Client: What is the target?

Consultant: A STAS domain-containing protein from Aureimonas, possibly just one domain of it. The site is a mostly helical surface that mixes nonpolar and polar side chains.

Client: Here is the target sequence: MRKPKTAAAKAAPKAGATIELVPHLDYPAAAALHESLLAARGEPIVIDASAVERIGGQCLQVLLSAVVTWKSDMTALEIAKPSQGFQDGLQLLGLTVDSLIDKEITR

And the starting minibinder: SDLDEFLEILGRRLKILMKILRKEYDDPEEIRDIAFENFSYAMELFGPYTEDEIKEAFEYVMSL

Consultant: The binder meets the site with two helices. All structures and outcomes here are model predictions, so experiments might show otherwise.

Client: I'm thinking about F46L for the binder. Worth it?

Consultant: Probably not; binding is predicted to fall. The binder's Phe46, ending helix 2, rests against the target's Thr69 and Ser72 while its backbone hydrogen-bonds to Arg41. The leucine variant has no reliable pose, so any need for the broad ring is only an inference.

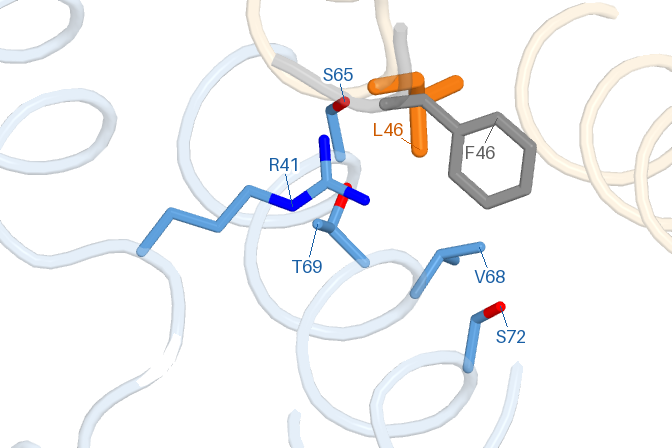
F46L near the target's Arg41, Thr69 and Ser72, with the old side chain gray, the new one orange and target residues blue. Throughout, dashed lines are the polar contacts of just the one model drawn; the text counts only contacts that most of the models share.

Client: Your verdict on E37V/A42L: help, hindrance or neither?

Consultant: A predicted hindrance, with an uncertain pose. On helix 2, valine cannot make Glu37's hydrogen bond to the target's Tyr27, and leucine adds bulk where Ala42 just grazes the target's Ser65. Either could be responsible.

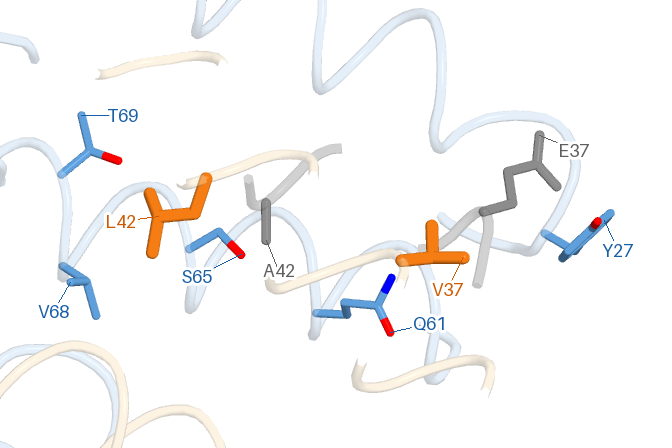
E37V/A42L near the target's Tyr27 and Ser65.

Client: How does binding shift, if at all, with I20V/L45K?

Consultant: Downward in the prediction, again without a trustworthy pose. Valine shortens Ile20, which touches the target's Leu93. Lysine puts a charge where Leu45 nestles among the target's Leu37, Leu38, Ala66 and Thr69. That is plausibly costly, though the changes aren't separated.

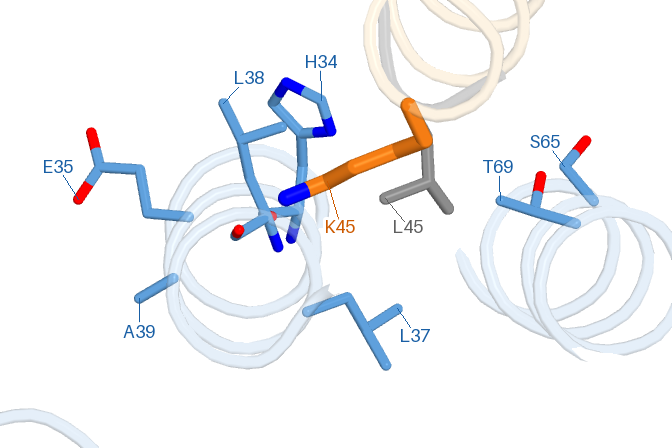
L45K, laid onto the earlier design's pose, near the target's Leu37, Leu38 and Thr69.

Client: Could I20E cost the binder some of its grip?

Consultant: No, the predicted grip tightens greatly, and this becomes the working design. Glu20, on helix 1, gives up isoleucine's contact with the target's Leu93 and finds no steady partner. Elsewhere, the binder's Asp2 gains a hydrogen bond to the target's Ser72, and Leu10 settles against the target's Leu64 and Ser65. The helix may sit better, but the benefit looks indirect.

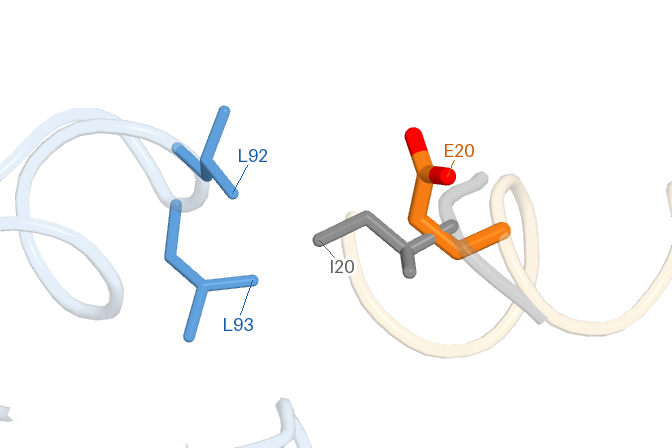
I20E near the target's Leu92 and Leu93.

Client: Is E5Q worth making on top of that?

Consultant: Probably not; weaker binding is expected. The binder's Glu5 skims the target's Lys71 and Ile105, whereas glutamine skims Glu104. Losing a negative charge near lysine may matter, but such faint contacts explain little.

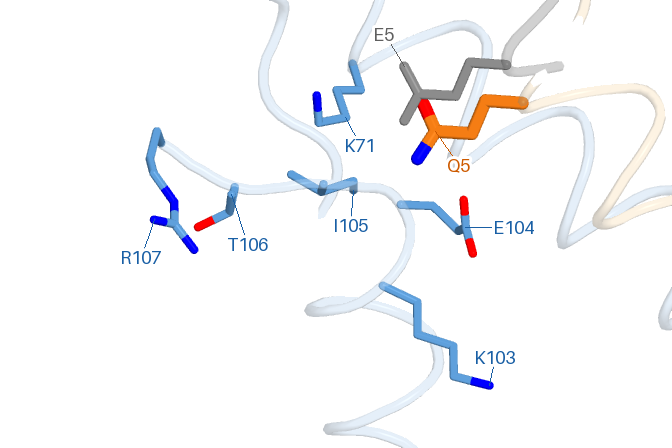
E5Q near the target's Lys71, Glu104 and Ile105.

Client: Does L10F/Y41V help or hinder?

Consultant: It hinders greatly in the model, leaving no dependable pose. The binder's Leu10 fits against the target's Gln61, Leu64 and Ser65, and its Tyr41 covers the target's Ala31 and His34. A rigid ring might crowd the first patch, while valine might leave the second bare.

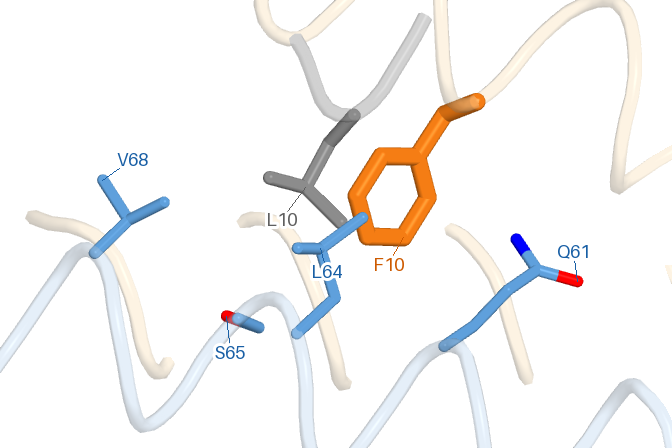
L10F near the target's Gln61, Leu64 and Ser65.

Client: Which way does binding move with D2K/I16A?

Consultant: It is predicted to move down. Lys2 keeps aspartate's hydrogen bond to the target's Ser72, and neither isoleucine nor alanine at binder position 16 holds a steady contact. The contacts don't explain this loss.

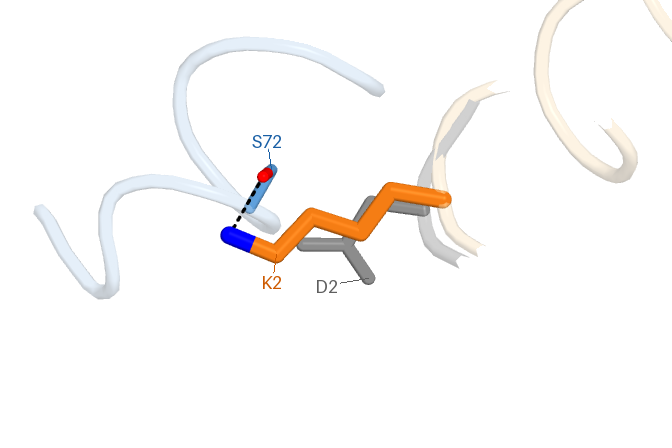
D2K near the target's Ser72.

Client: Might L14A loosen the grip?

Consultant: Yes, the modelled grip loosens sharply. Leu14 and its replacement both merely brush the target's Gln61, yet the binder's Ile9 and Leu10 lose contact with the target's Val68 and Leu64, respectively. I infer that Leu14 braces helix 1.

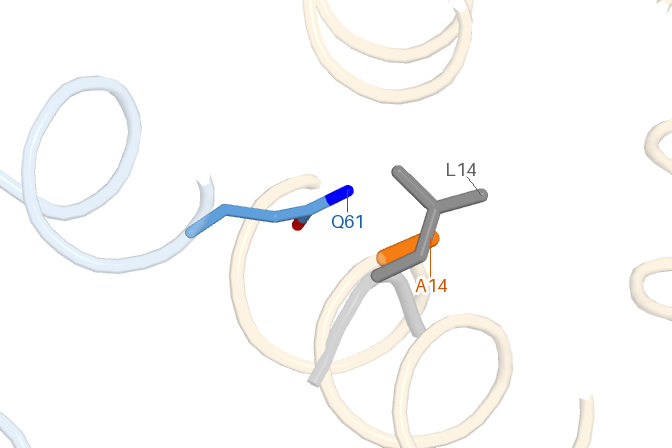
L14A near the target's Gln61.

Client: What about R13Y/L14T? Worth it?

Consultant: Probably not; a large fall is predicted. Tyrosine keeps Arg13's contact with the target's Leu64 but drops its hydrogen bond to the Leu93 backbone. Thr14 gains a hydrogen bond to the target's Gln61, yet the binder's Ile9 and Leu10 again lose packing. An added polar contact apparently cannot make up for these losses.

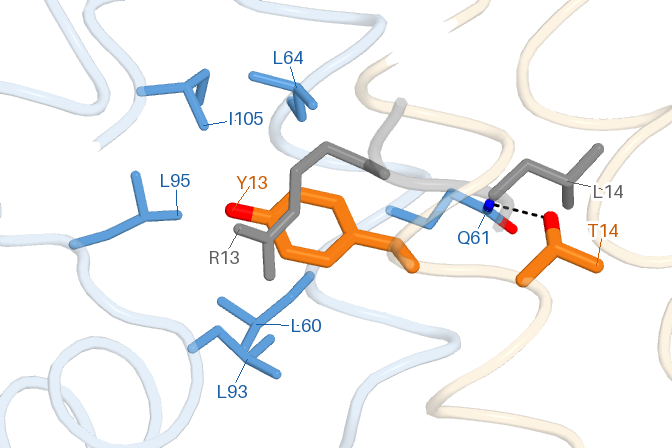
R13Y/L14T near the target's Gln61, Leu64 and Leu93.

Client: How would you judge F6L/E44I?

Consultant: A hindrance, by the prediction. Leu6 touches the target's Ser65 and Val68 as phenylalanine does, while Ile44 trades glutamate's hydrogen bond to the target's His34 for simple packing. Despite new contacts elsewhere, the binder's Ile9 and Leu10 lose some of theirs. Neither change can be singled out.

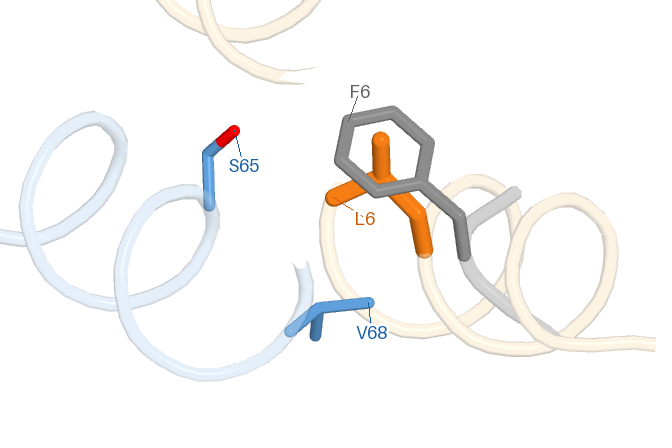
F6L near the target's Ser65 and Val68.

Client: Does binding shift with F6W/E8K?

Consultant: It shifts far downward in the model. Trp6 still meets the target's Ser65 and Val68, and Lys8 loses glutamate's faint contact with the target's Arg107. The binder's Asp2, Ile9 and Leu10 all shed contacts. The larger ring or the reversed charge may unsettle helix 1.

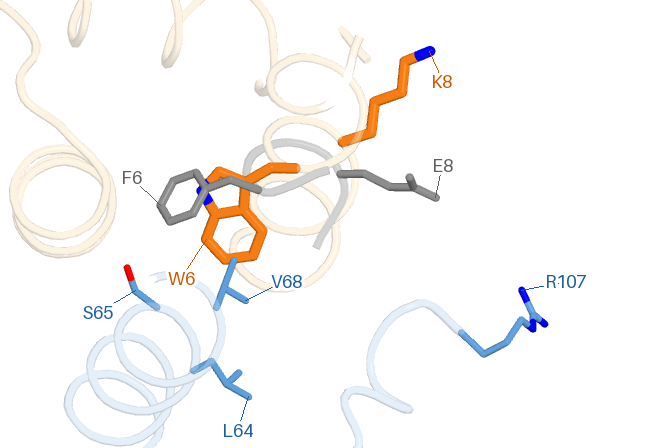
F6W/E8K near the target's Ser65, Val68 and Arg107.

Client: Could L17A cost some grip?

Consultant: Yes, a great deal, as predicted. The binder's Leu17 lies over the target's Gly57 and Gln58, but alanine reaches only Gly57, and contacts farther along helix 1 disappear. Glycine has no side chain, so the binder probably has to supply the bulk here.

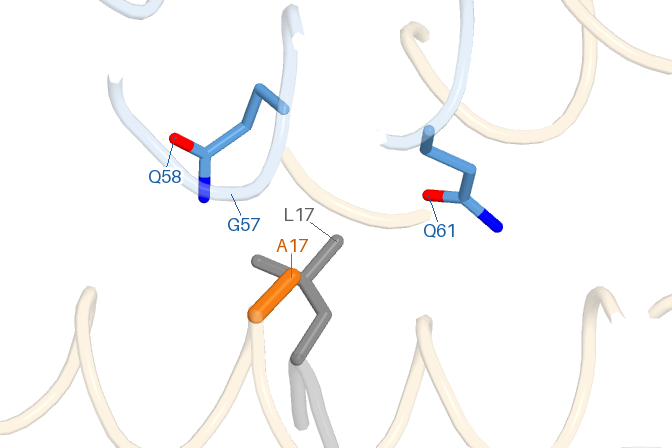
L17A near the target's Gly57 and Gln58.

Client: I'm considering I34M. Worth it?

Consultant: Not for binding; no real change is expected, so the working design stays. The binder's Ile34, on helix 2, hardly reaches the target's Gln58. The longer methionine leans on the target's Tyr27, without evident benefit.

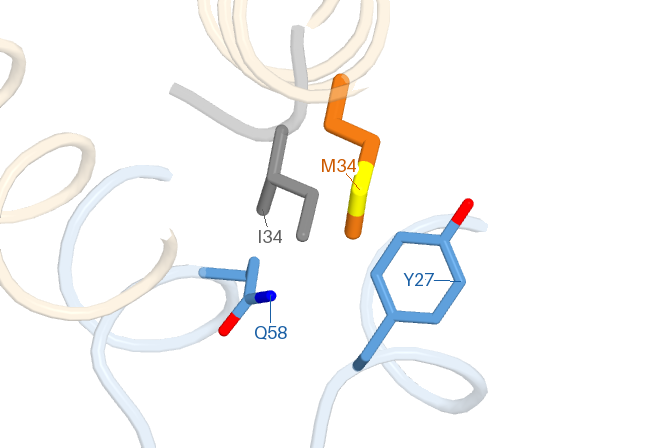
I34M near the target's Tyr27 and Gln58.

Client: Is E37I/F46Y a help, a hindrance or neither?

Consultant: A computed hindrance. Ile37 loses the hydrogen bond to the target's Tyr27. Tyr46 keeps the ring's contacts with the target's Arg41 and Thr69 and adds Val68, but helix 1 loses contacts. Both variants lacking Glu37 fare worse, though each has a second change.

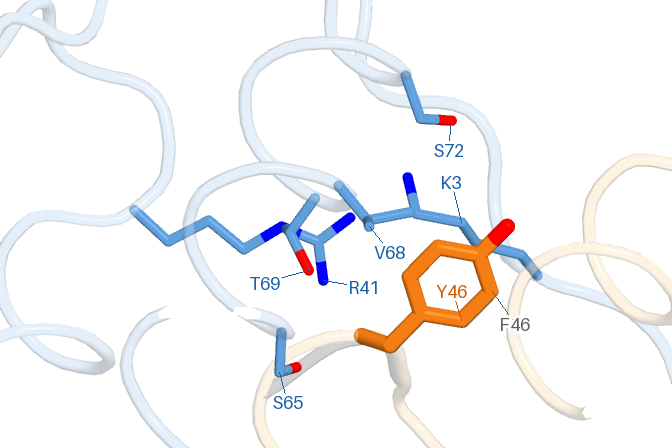
F46Y near the target's Arg41, Val68 and Thr69.

Client: How does binding respond to E44Q?

Consultant: It is predicted to drop. Glutamine hydrogen-bonds to the target's His34 just as glutamate does. Since that bond survives, the negative charge may be what counts, perhaps by strengthening the interaction with histidine.

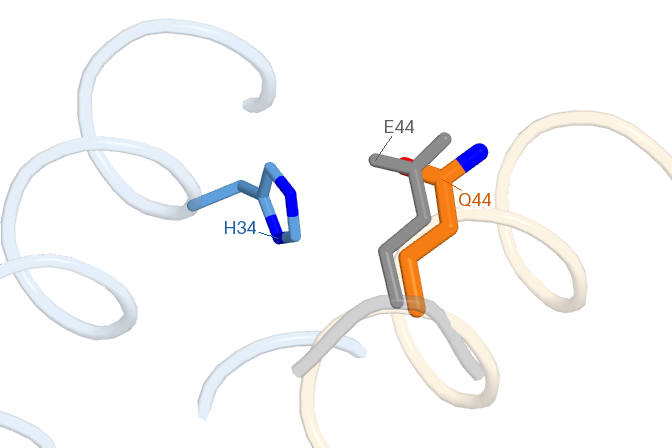
E44Q near the target's His34.

Client: Could L10M/I34M weaken the hold?

Consultant: No, the predicted hold strengthens greatly, making this the working design. Met10 keeps leucine's packing against the target's Gln61, Leu64 and Ser65, though not its backbone hydrogen bond, and Met34 reaches the target's Tyr27. The binder's Leu17 and Leu45 gain contact with the target's Gln61 and Thr69, respectively. Since I34M alone is neutral, flexible Met10 probably drives the gain, possibly in concert with Met34.

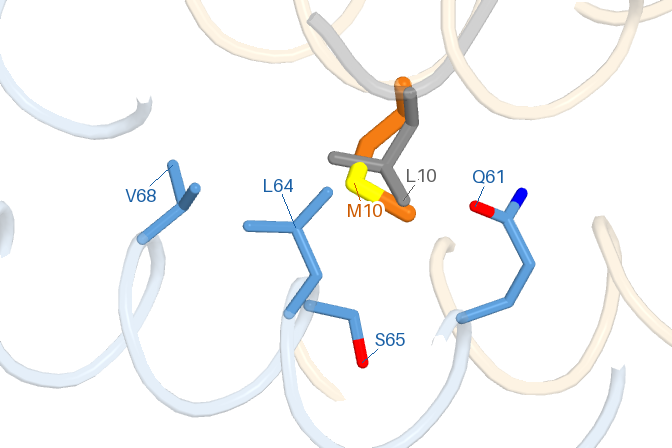
L10M near the target's Gln61, Leu64 and Ser65.

Client: Would R12D/Y41L be worthwhile?

Consultant: Probably not; predicted binding declines. Asp12 loses arginine's glancing contact with the target's Glu104. Leu41 retains the target's Ala30, His34 and Val62 but misses Ala31, and the binder's Leu17 and Leu45 give up their new contacts. Reduced coverage or the reversed charge could be responsible.

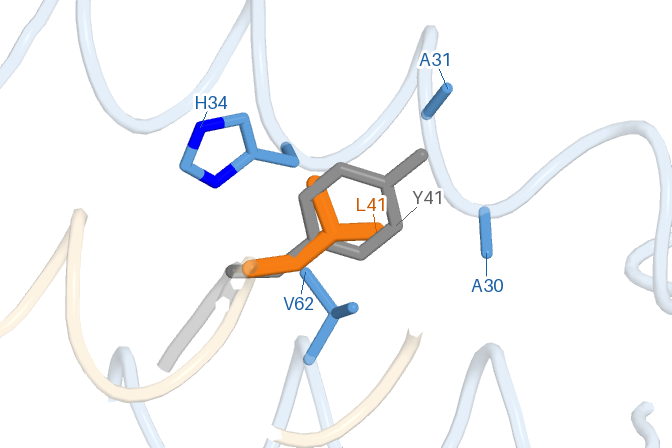
Y41L near the target's Ala30, Ala31, His34 and Val62.

Client: And your verdict on D2K/R13A?

Consultant: A major predicted hindrance, and the pose shifts. Lys2 here loses the hydrogen bond to the target's Ser72. Arg13 lies along the target's Leu64 and Leu95 and hydrogen-bonds to the Leu93 backbone, whereas alanine touches Leu60 and Gln61 instead. Arginine's long stem and polar tip may anchor the pose, though D2K may share the blame.

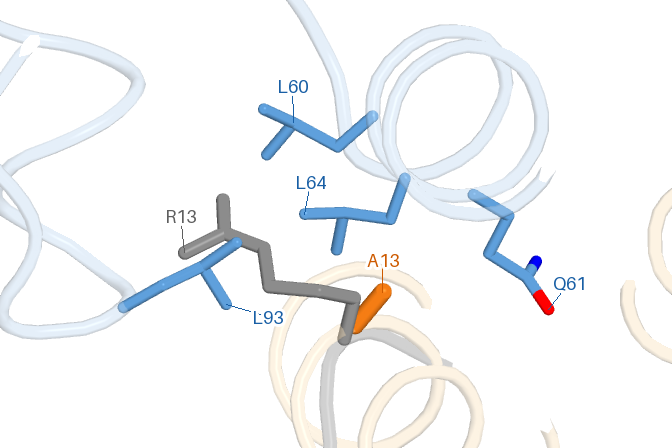
R13A, with the old binder laid onto the new pose, near the target's Leu60, Gln61, Leu64 and Leu93.

Client: Which design is best overall?

Consultant: The one carrying L10M/I20E/I34M, predicted to bind far better than the start, with a confidently modelled interface: SDLDEFLEIMGRRLKILMKELRKEYDDPEEIRDMAFENFSYAMELFGPYTEDEIKEAFEYVMSL

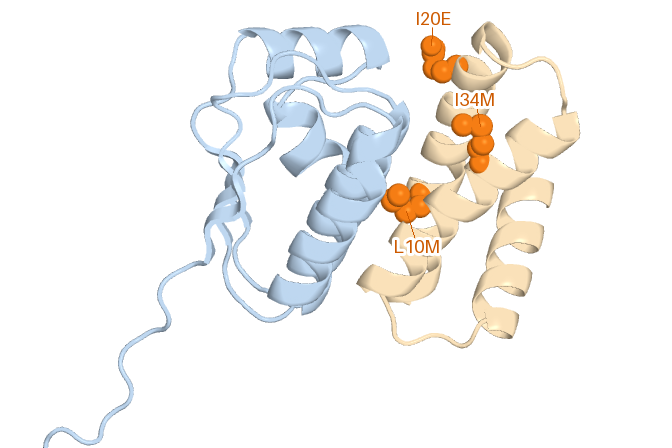
The final complex, with the target pale blue, the binder pale orange and side chains that differ from the start as orange spheres.

Client: So what does this target want from a binder?

Consultant: On helix 1, the predictions favor nonpolar packing along the target's Gly57 to Val68, from Phe6, Ile9, Met10 and Leu17, with Leu14 as likely support. They favor Arg13 reaching the target's Leu93 backbone, and glutamate over isoleucine at position 20.

On helix 2, they favor Tyr41 over the target's Ala30, Ala31 and His34, Leu45 against its Leu37 and Leu38, and Phe46 by its Thr69. Glu37 and Glu44 supply hydrogen bonds to the target's Tyr27 and His34, while position 34 accepts isoleucine or methionine.

They disfavor shrinking binder residues 14 or 17, putting leucine at 46, and neutralizing Glu5 or Glu44. Less certainly, since these come from paired changes, they argue against larger rings at 6 or 10, a charge at 45, and replacing Arg13, Glu37 or Tyr41.